# Side-chain swaps in an antibody Fv modelled against FliT

The target was flagellar protein FliT from Bacillaceae.

Target sequence (residues unprefixed): MSTLDSLFMVTEELLDLLSLPIEKEKREEAIERINSLLDSRDNLIADIKPPYTEKEKQLGAEIVRMNKIIDAKLAEIKLEIQTDLALVKKGKTISKKYTNPYQVGPADGMFFDKRK

Starting Fv (heavy chain H:, light chain L:, each numbered sequentially): VH: QVQLVQSGAEVKKPGSSVKVSCKASGGLSNDDILSWVRQAPGQGLEYLGEVILIIDETNYNKKFKGRVTITADKSTSTAYMELSSLRSEDTAVYYCARGPIVGLSSLNALEYWGQGTMVTVSS VL: DVVMTQSPLSLPVTLGQPASISCRSSQSPPEILTKMSINWFQQRPGQSPRRLIYKLSNRDSGVPDRFSGSGSGTDFTLKISRVEAEDVGVYYCMQNLLGRRTFGQGTKLEIK

All structures and changes in binding described here were predicted by computation, not measured.

## Step 1: H:G103→L

With H:G103→L, the Fv was predicted to bind far more weakly than the starting design, which remained the baseline. The CDR-H3 glycine had grazed E12, L15, D16 and S19, whereas the leucine variant could not be placed reliably. The loop probably ran too close to this target helix to accommodate a bulky side chain easily.

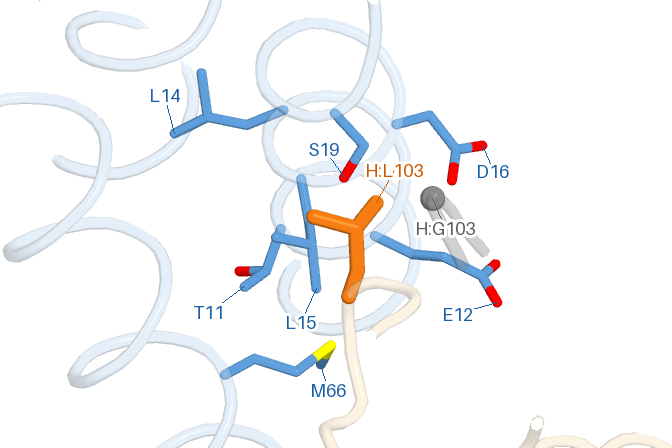
H:G103→L overlaid on the earlier pose near E12, L15, D16 and S19, with the old side chain gray, the new one orange and target residues blue. Here and below, any dashes link polar atoms that lie close in one sampled model; the text follows the consensus of the predictions, so the two can differ.

## Step 2: H:N59→D/H:S105→G

H:N59→D/H:S105→G left predicted binding about the same and was not kept. In CDR-H2, H:N59 had brushed R65, while H:S105 in CDR-H3 had lightly touched F8, D16, E62 and M66. Neither replacement held a steady contact, and H:L107 left I69, suggesting that these interactions contributed little.

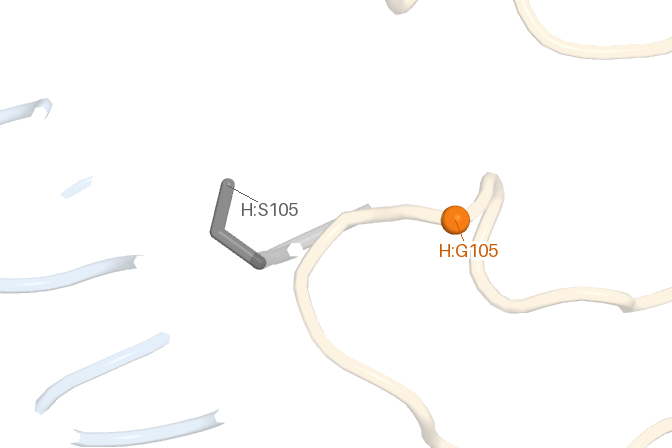
H:S105→G, with the old binder overlaid on the new pose and no target residue near enough to draw.

## Step 3: H:V102→G/H:S105→K

The H:V102→G/H:S105→K variant was predicted to bind more tightly and became the baseline. H:V102 had grazed only S19; the glycine also skimmed L15 and D16. H:K105 found no lasting partner.

Elsewhere, H:E50 gained a salt bridge with R65, H:S106 hydrogen-bonded to D16, and H:L107 moved from I69 to M66, although H:E57 stopped packing against K68. CDR-H3 may have settled better against the helices, but neither swap could be credited alone.

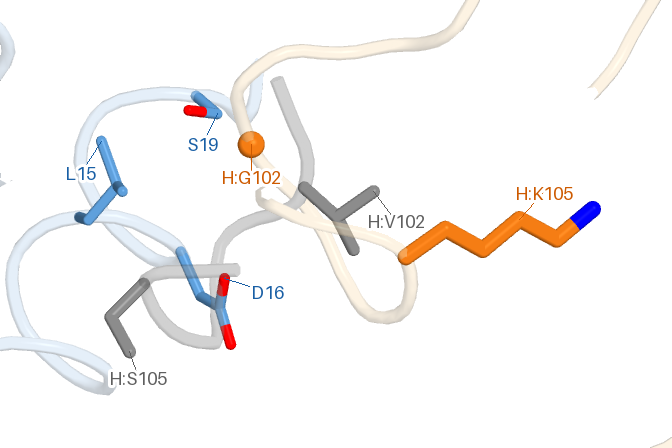
H:V102→G/H:S105→K near L15, D16 and S19, with the old binder overlaid on the new pose.

## Step 4: L:M36→L/L:G99→P

Weaker binding was predicted for L:M36→L/L:G99→P, so the baseline stood. The CDR-L1 leucine preserved methionine's packing against F8 and E12. In CDR-L3, proline lost glycine's faint contact with R65, and the salt bridge between H:E50 and R65 disappeared. A stiffer loop may have disturbed that charge pair, though proline was not tested separately.

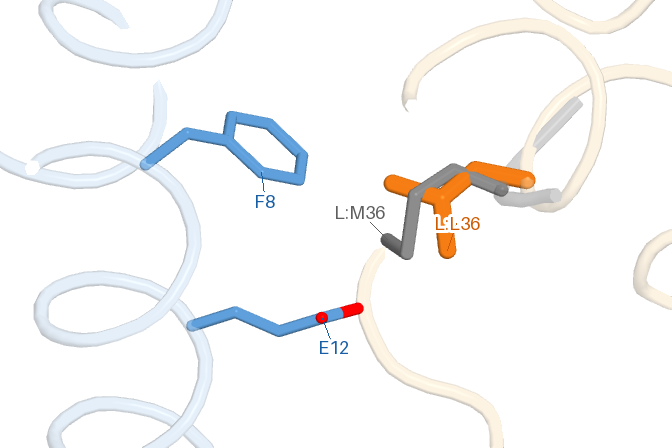
L:M36→L beside F8 and E12.

## Step 5: H:G102→Q/L:I32→F

After H:G102→Q/L:I32→F, the Fv was predicted to bind much more weakly, and both swaps were dropped. H:G102 had lain near L15, D16 and S19, and L:I32 in CDR-L1 had made hydrophobic contact with F8 and M9. No dependable pose emerged. Both replacements added bulk, so crowding at either site was plausible.

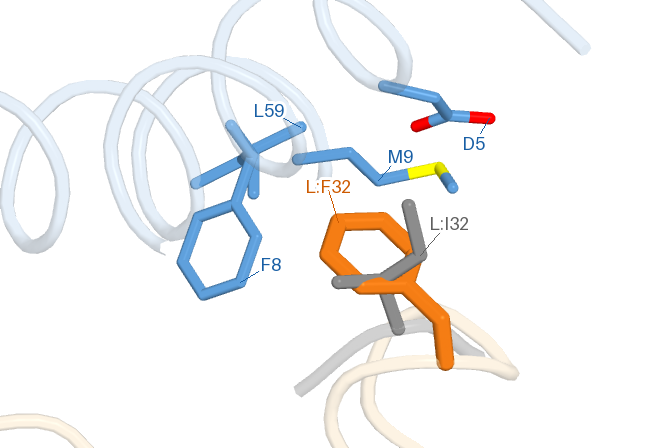
L:I32→F with D5, F8, M9 and L59.

## Step 6: H:I54→W/H:I55→M

H:I54→W/H:I55→M greatly weakened predicted binding and was discarded. In CDR-H2, H:I54 had rested against A72, K73 and E76, and H:I55 against K68 and I69. Compact aliphatic groups suit such a surface of nonpolar residues and the carbon stems of charged ones. Tryptophan's size or methionine's flexibility may have spoiled the fit, but the variant's placement was too uncertain to tell.

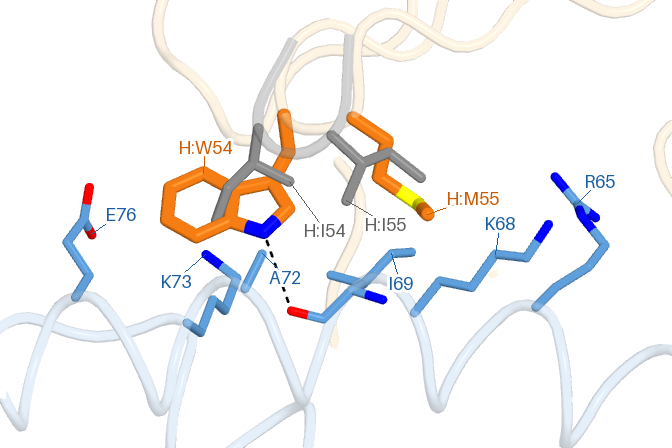
H:I54→W/H:I55→M with K68, I69, A72, K73 and E76.

## Step 7: L:P30→S

The single swap L:P30→S gave a new baseline, predicted to bind more tightly. Proline had packed against the target's K55 and Q58, whereas serine only brushed K55 and L59. Across the interface, H:I101 gained packing against K73. The local contacts did not explain the improvement; releasing proline's backbone constraint may have let CDR-L1 adjust.

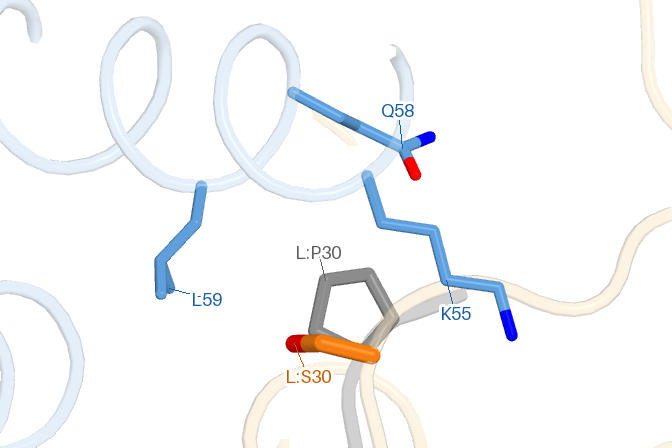
L:P30→S beside target residues K55, Q58 and L59.

## Step 8: L:M36→A/L:L98→Q

With L:M36→A/L:L98→Q, the Fv was predicted to bind about as tightly as the baseline, which was retained. Alanine reduced methionine's packing against F8 and E12 to a slight touch on F8. In CDR-L3, glutamine kept leucine's contact with A61 but lost its packing and backbone hydrogen bond with E62. H:N30 also stopped packing against E76. Why these losses cost so little was unclear.

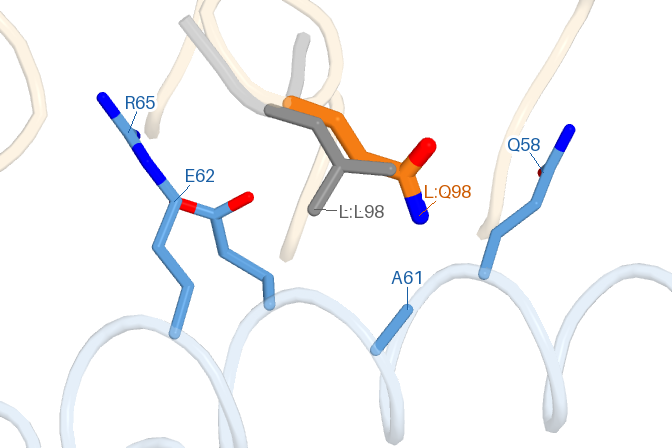
L:L98→Q with Q58, A61, E62 and R65.

## Step 9: L:S30→Q/L:I32→N/L:L33→H/L:L98→D

Far weaker binding was predicted for L:S30→Q/L:I32→N/L:L33→H/L:L98→D, and the set was rejected. L:Q30 remained peripheral. L:N32 lay against D5 instead of F8 and M9, and L:H33 kept F8 but lost Q58, L59 and E62. L:D98 gave up leucine's contacts and put a negative charge near E62. H:E50 lost its bridge to R65, while H:I54 gained I69. Reduced hydrophobic packing and charge repulsion probably both contributed.

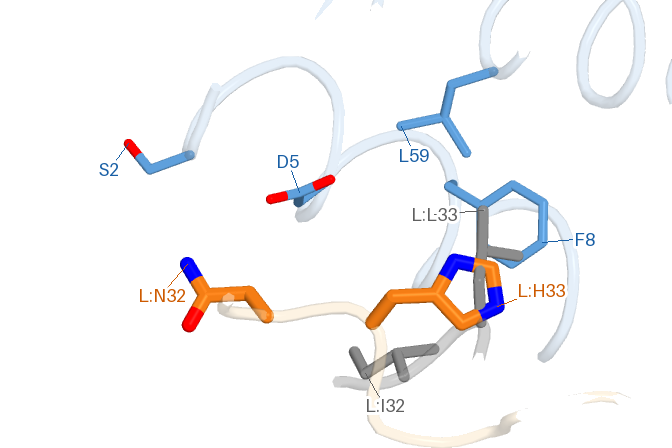
L:I32→N/L:L33→H near S2, D5, F8 and L59, with the old binder overlaid on the new pose.

## Step 10: L:L98→Y

The L:L98→Y variant was predicted to bind more weakly and was set aside. Tyrosine kept the A61 contact and the backbone hydrogen bond to E62, but shifted its other packing from E62 to Q58. It also hydrogen-bonded to Q58, while L:Q27 lost its own bond there. The new bond thus appeared merely to replace an existing one.

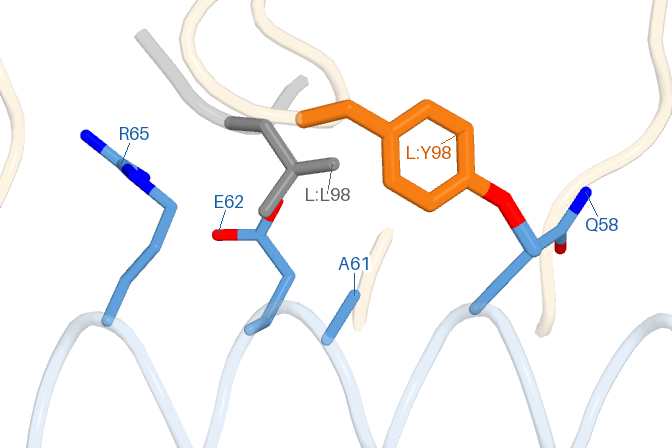
L:L98→Y with Q58, A61, E62 and R65.

## Step 11: H:I55→D/H:K105→V/L:L33→K/L:L98→R

Predicted binding fell sharply with H:I55→D/H:K105→V/L:L33→K/L:L98→R, leaving the baseline unchanged. No trustworthy pose was obtained. H:K105 had lacked a steady partner, but the other swaps put charges where aliphatic side chains had packed: H:I55 against I69, L:L33 against F8 and L59, and L:L98 against A61. The cost of burying those charges may have outweighed any attraction to nearby K68 or E62.

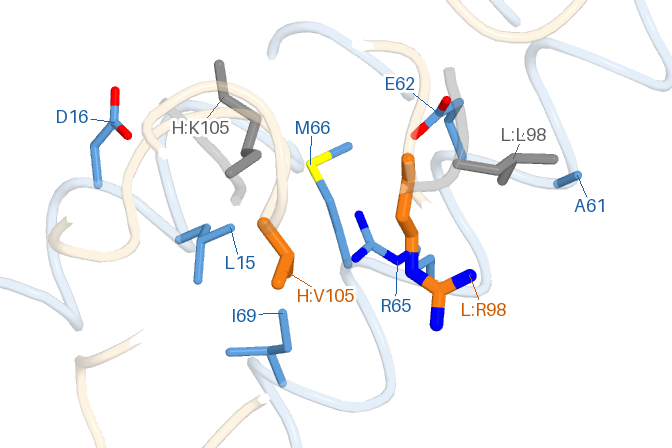
H:K105→V/L:L98→R overlaid on the earlier pose near L15, D16, A61, E62, R65 and M66.

## Step 12: H:G103→L/L:L98→Q

H:G103→L/L:L98→Q produced an Fv predicted to bind more weakly, and it was not carried forward. The backbone hydrogen bond from H:G103 to D16 gave way to a glancing contact, and L:Q98 only skimmed Q58 and E62. Packing of H:N30 against E76 and H:I101 against K73 was also lost. Steps 1 and 8 pointed to the glycine swap as the likelier cause.

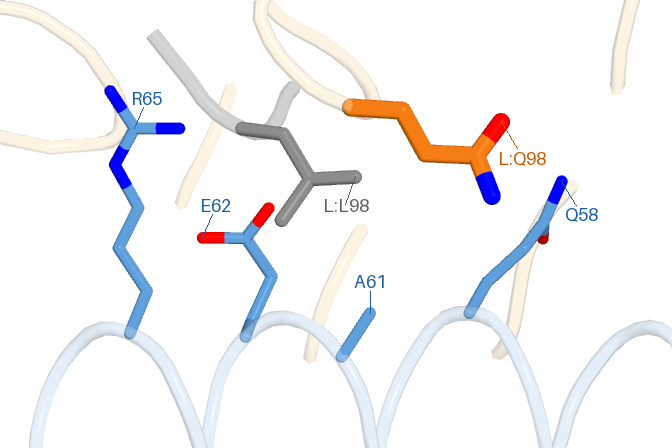
L:L98→Q beside Q58, A61, E62 and R65.

## Step 13: H:S106→G/L:M36→A/L:D60→A/L:L98→Q

Tighter binding was predicted for H:S106→G/L:M36→A/L:D60→A/L:L98→Q, which became the baseline. L:A36 packed against F8 but no longer E12. L:Q98 held A61 and the backbone hydrogen bond to E62, without leucine's packing against E62.

Neither H:106 in CDR-H3 nor L:60 in CDR-L2 touched the target steadily in the baseline or the variant, yet only those swaps distinguished this design from that of step 8. An indirect effect was therefore likely, perhaps greater loop freedom or less negative charge facing an acidic helix.

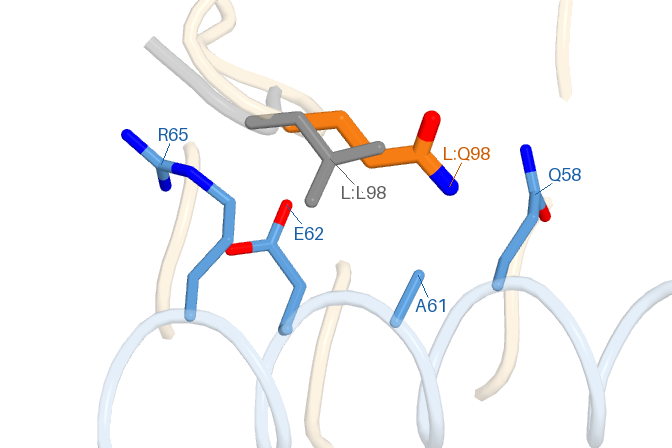
L:L98→Q near Q58, A61, E62 and R65.

## Step 14: H:I54→L/L:L33→I

With H:I54→L/L:L33→I, the Fv was predicted to bind more weakly, and the baseline held. H:L54 kept A72 and K73 and added I69. L:I33 retained Q58 and L59 but lost F8 and E62. Isoleucine's branching nearer the backbone may have prevented it from spanning the two target helices, although the swaps were not separated.

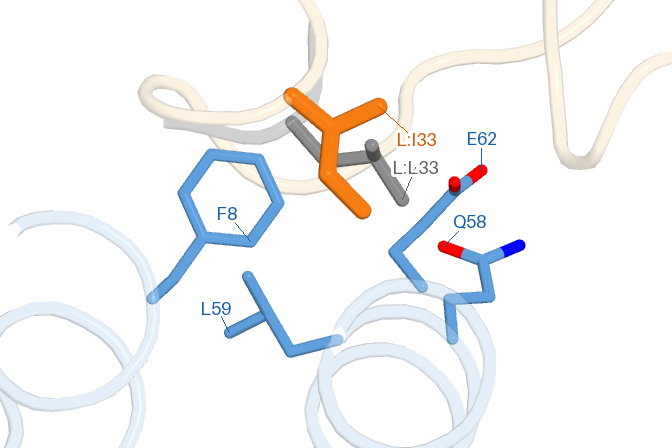
L:L33→I with F8, Q58, L59 and E62.

## Final design

The best design came from step 13: VH: QVQLVQSGAEVKKPGSSVKVSCKASGGLSNDDILSWVRQAPGQGLEYLGEVILIIDETNYNKKFKGRVTITADKSTSTAYMELSSLRSEDTAVYYCARGPIGGLKGLNALEYWGQGTMVTVSS VL: DVVMTQSPLSLPVTLGQPASISCRSSQSPSEILTKASINWFQQRPGQSPRRLIYKLSNRASGVPDRFSGSGSGTDFTLKISRVEAEDVGVYYCMQNLQGRRTFGQGTKLEIK

It carried H:V102→G/H:S105→K/H:S106→G/L:P30→S/L:M36→A/L:D60→A/L:L98→Q and was predicted to bind far more tightly than the starting Fv. Its interface was modelled with moderate confidence.

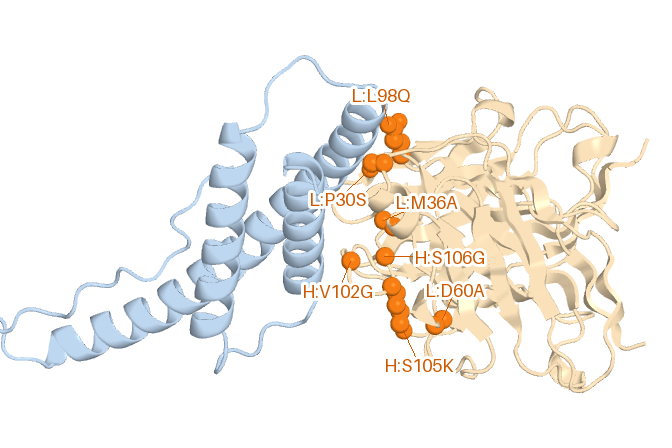
The final complex, with FliT pale blue, the Fv pale orange and side chains differing from the start as orange spheres.

## What FliT wanted from a binder

The predictions favored medium-sized aliphatic side chains on the target's helices. L:I32 and L:L33 together covered F8, M9 and L59; H:L107 met L15 and M66; and H:I52, H:I54, H:I55 and H:I101 lined the stretch from K68 to K73. Glycine suited H:103, whose backbone hydrogen-bonded to D16 and S19.

Complementary polar groups accompanied this packing. H:E50, H:E57 and H:D31 formed salt bridges with R65, K68 and K73, respectively, as did L:K55 with E12. H:N30 hydrogen-bonded to E76, and L:Q27 to Q58. Serine was preferred over proline at L:30, while L:36 accepted methionine or alanine and L:98 leucine or glutamine.

The predictions disfavored leucine at H:103 and tyrosine at L:98. Combined swaps argued, less specifically, against large aromatics at L:32 or H:54, polar or charged replacements at L:32, L:33 or H:55, charge at L:98, altered branching at L:33, and changes that broke the salt bridge to R65.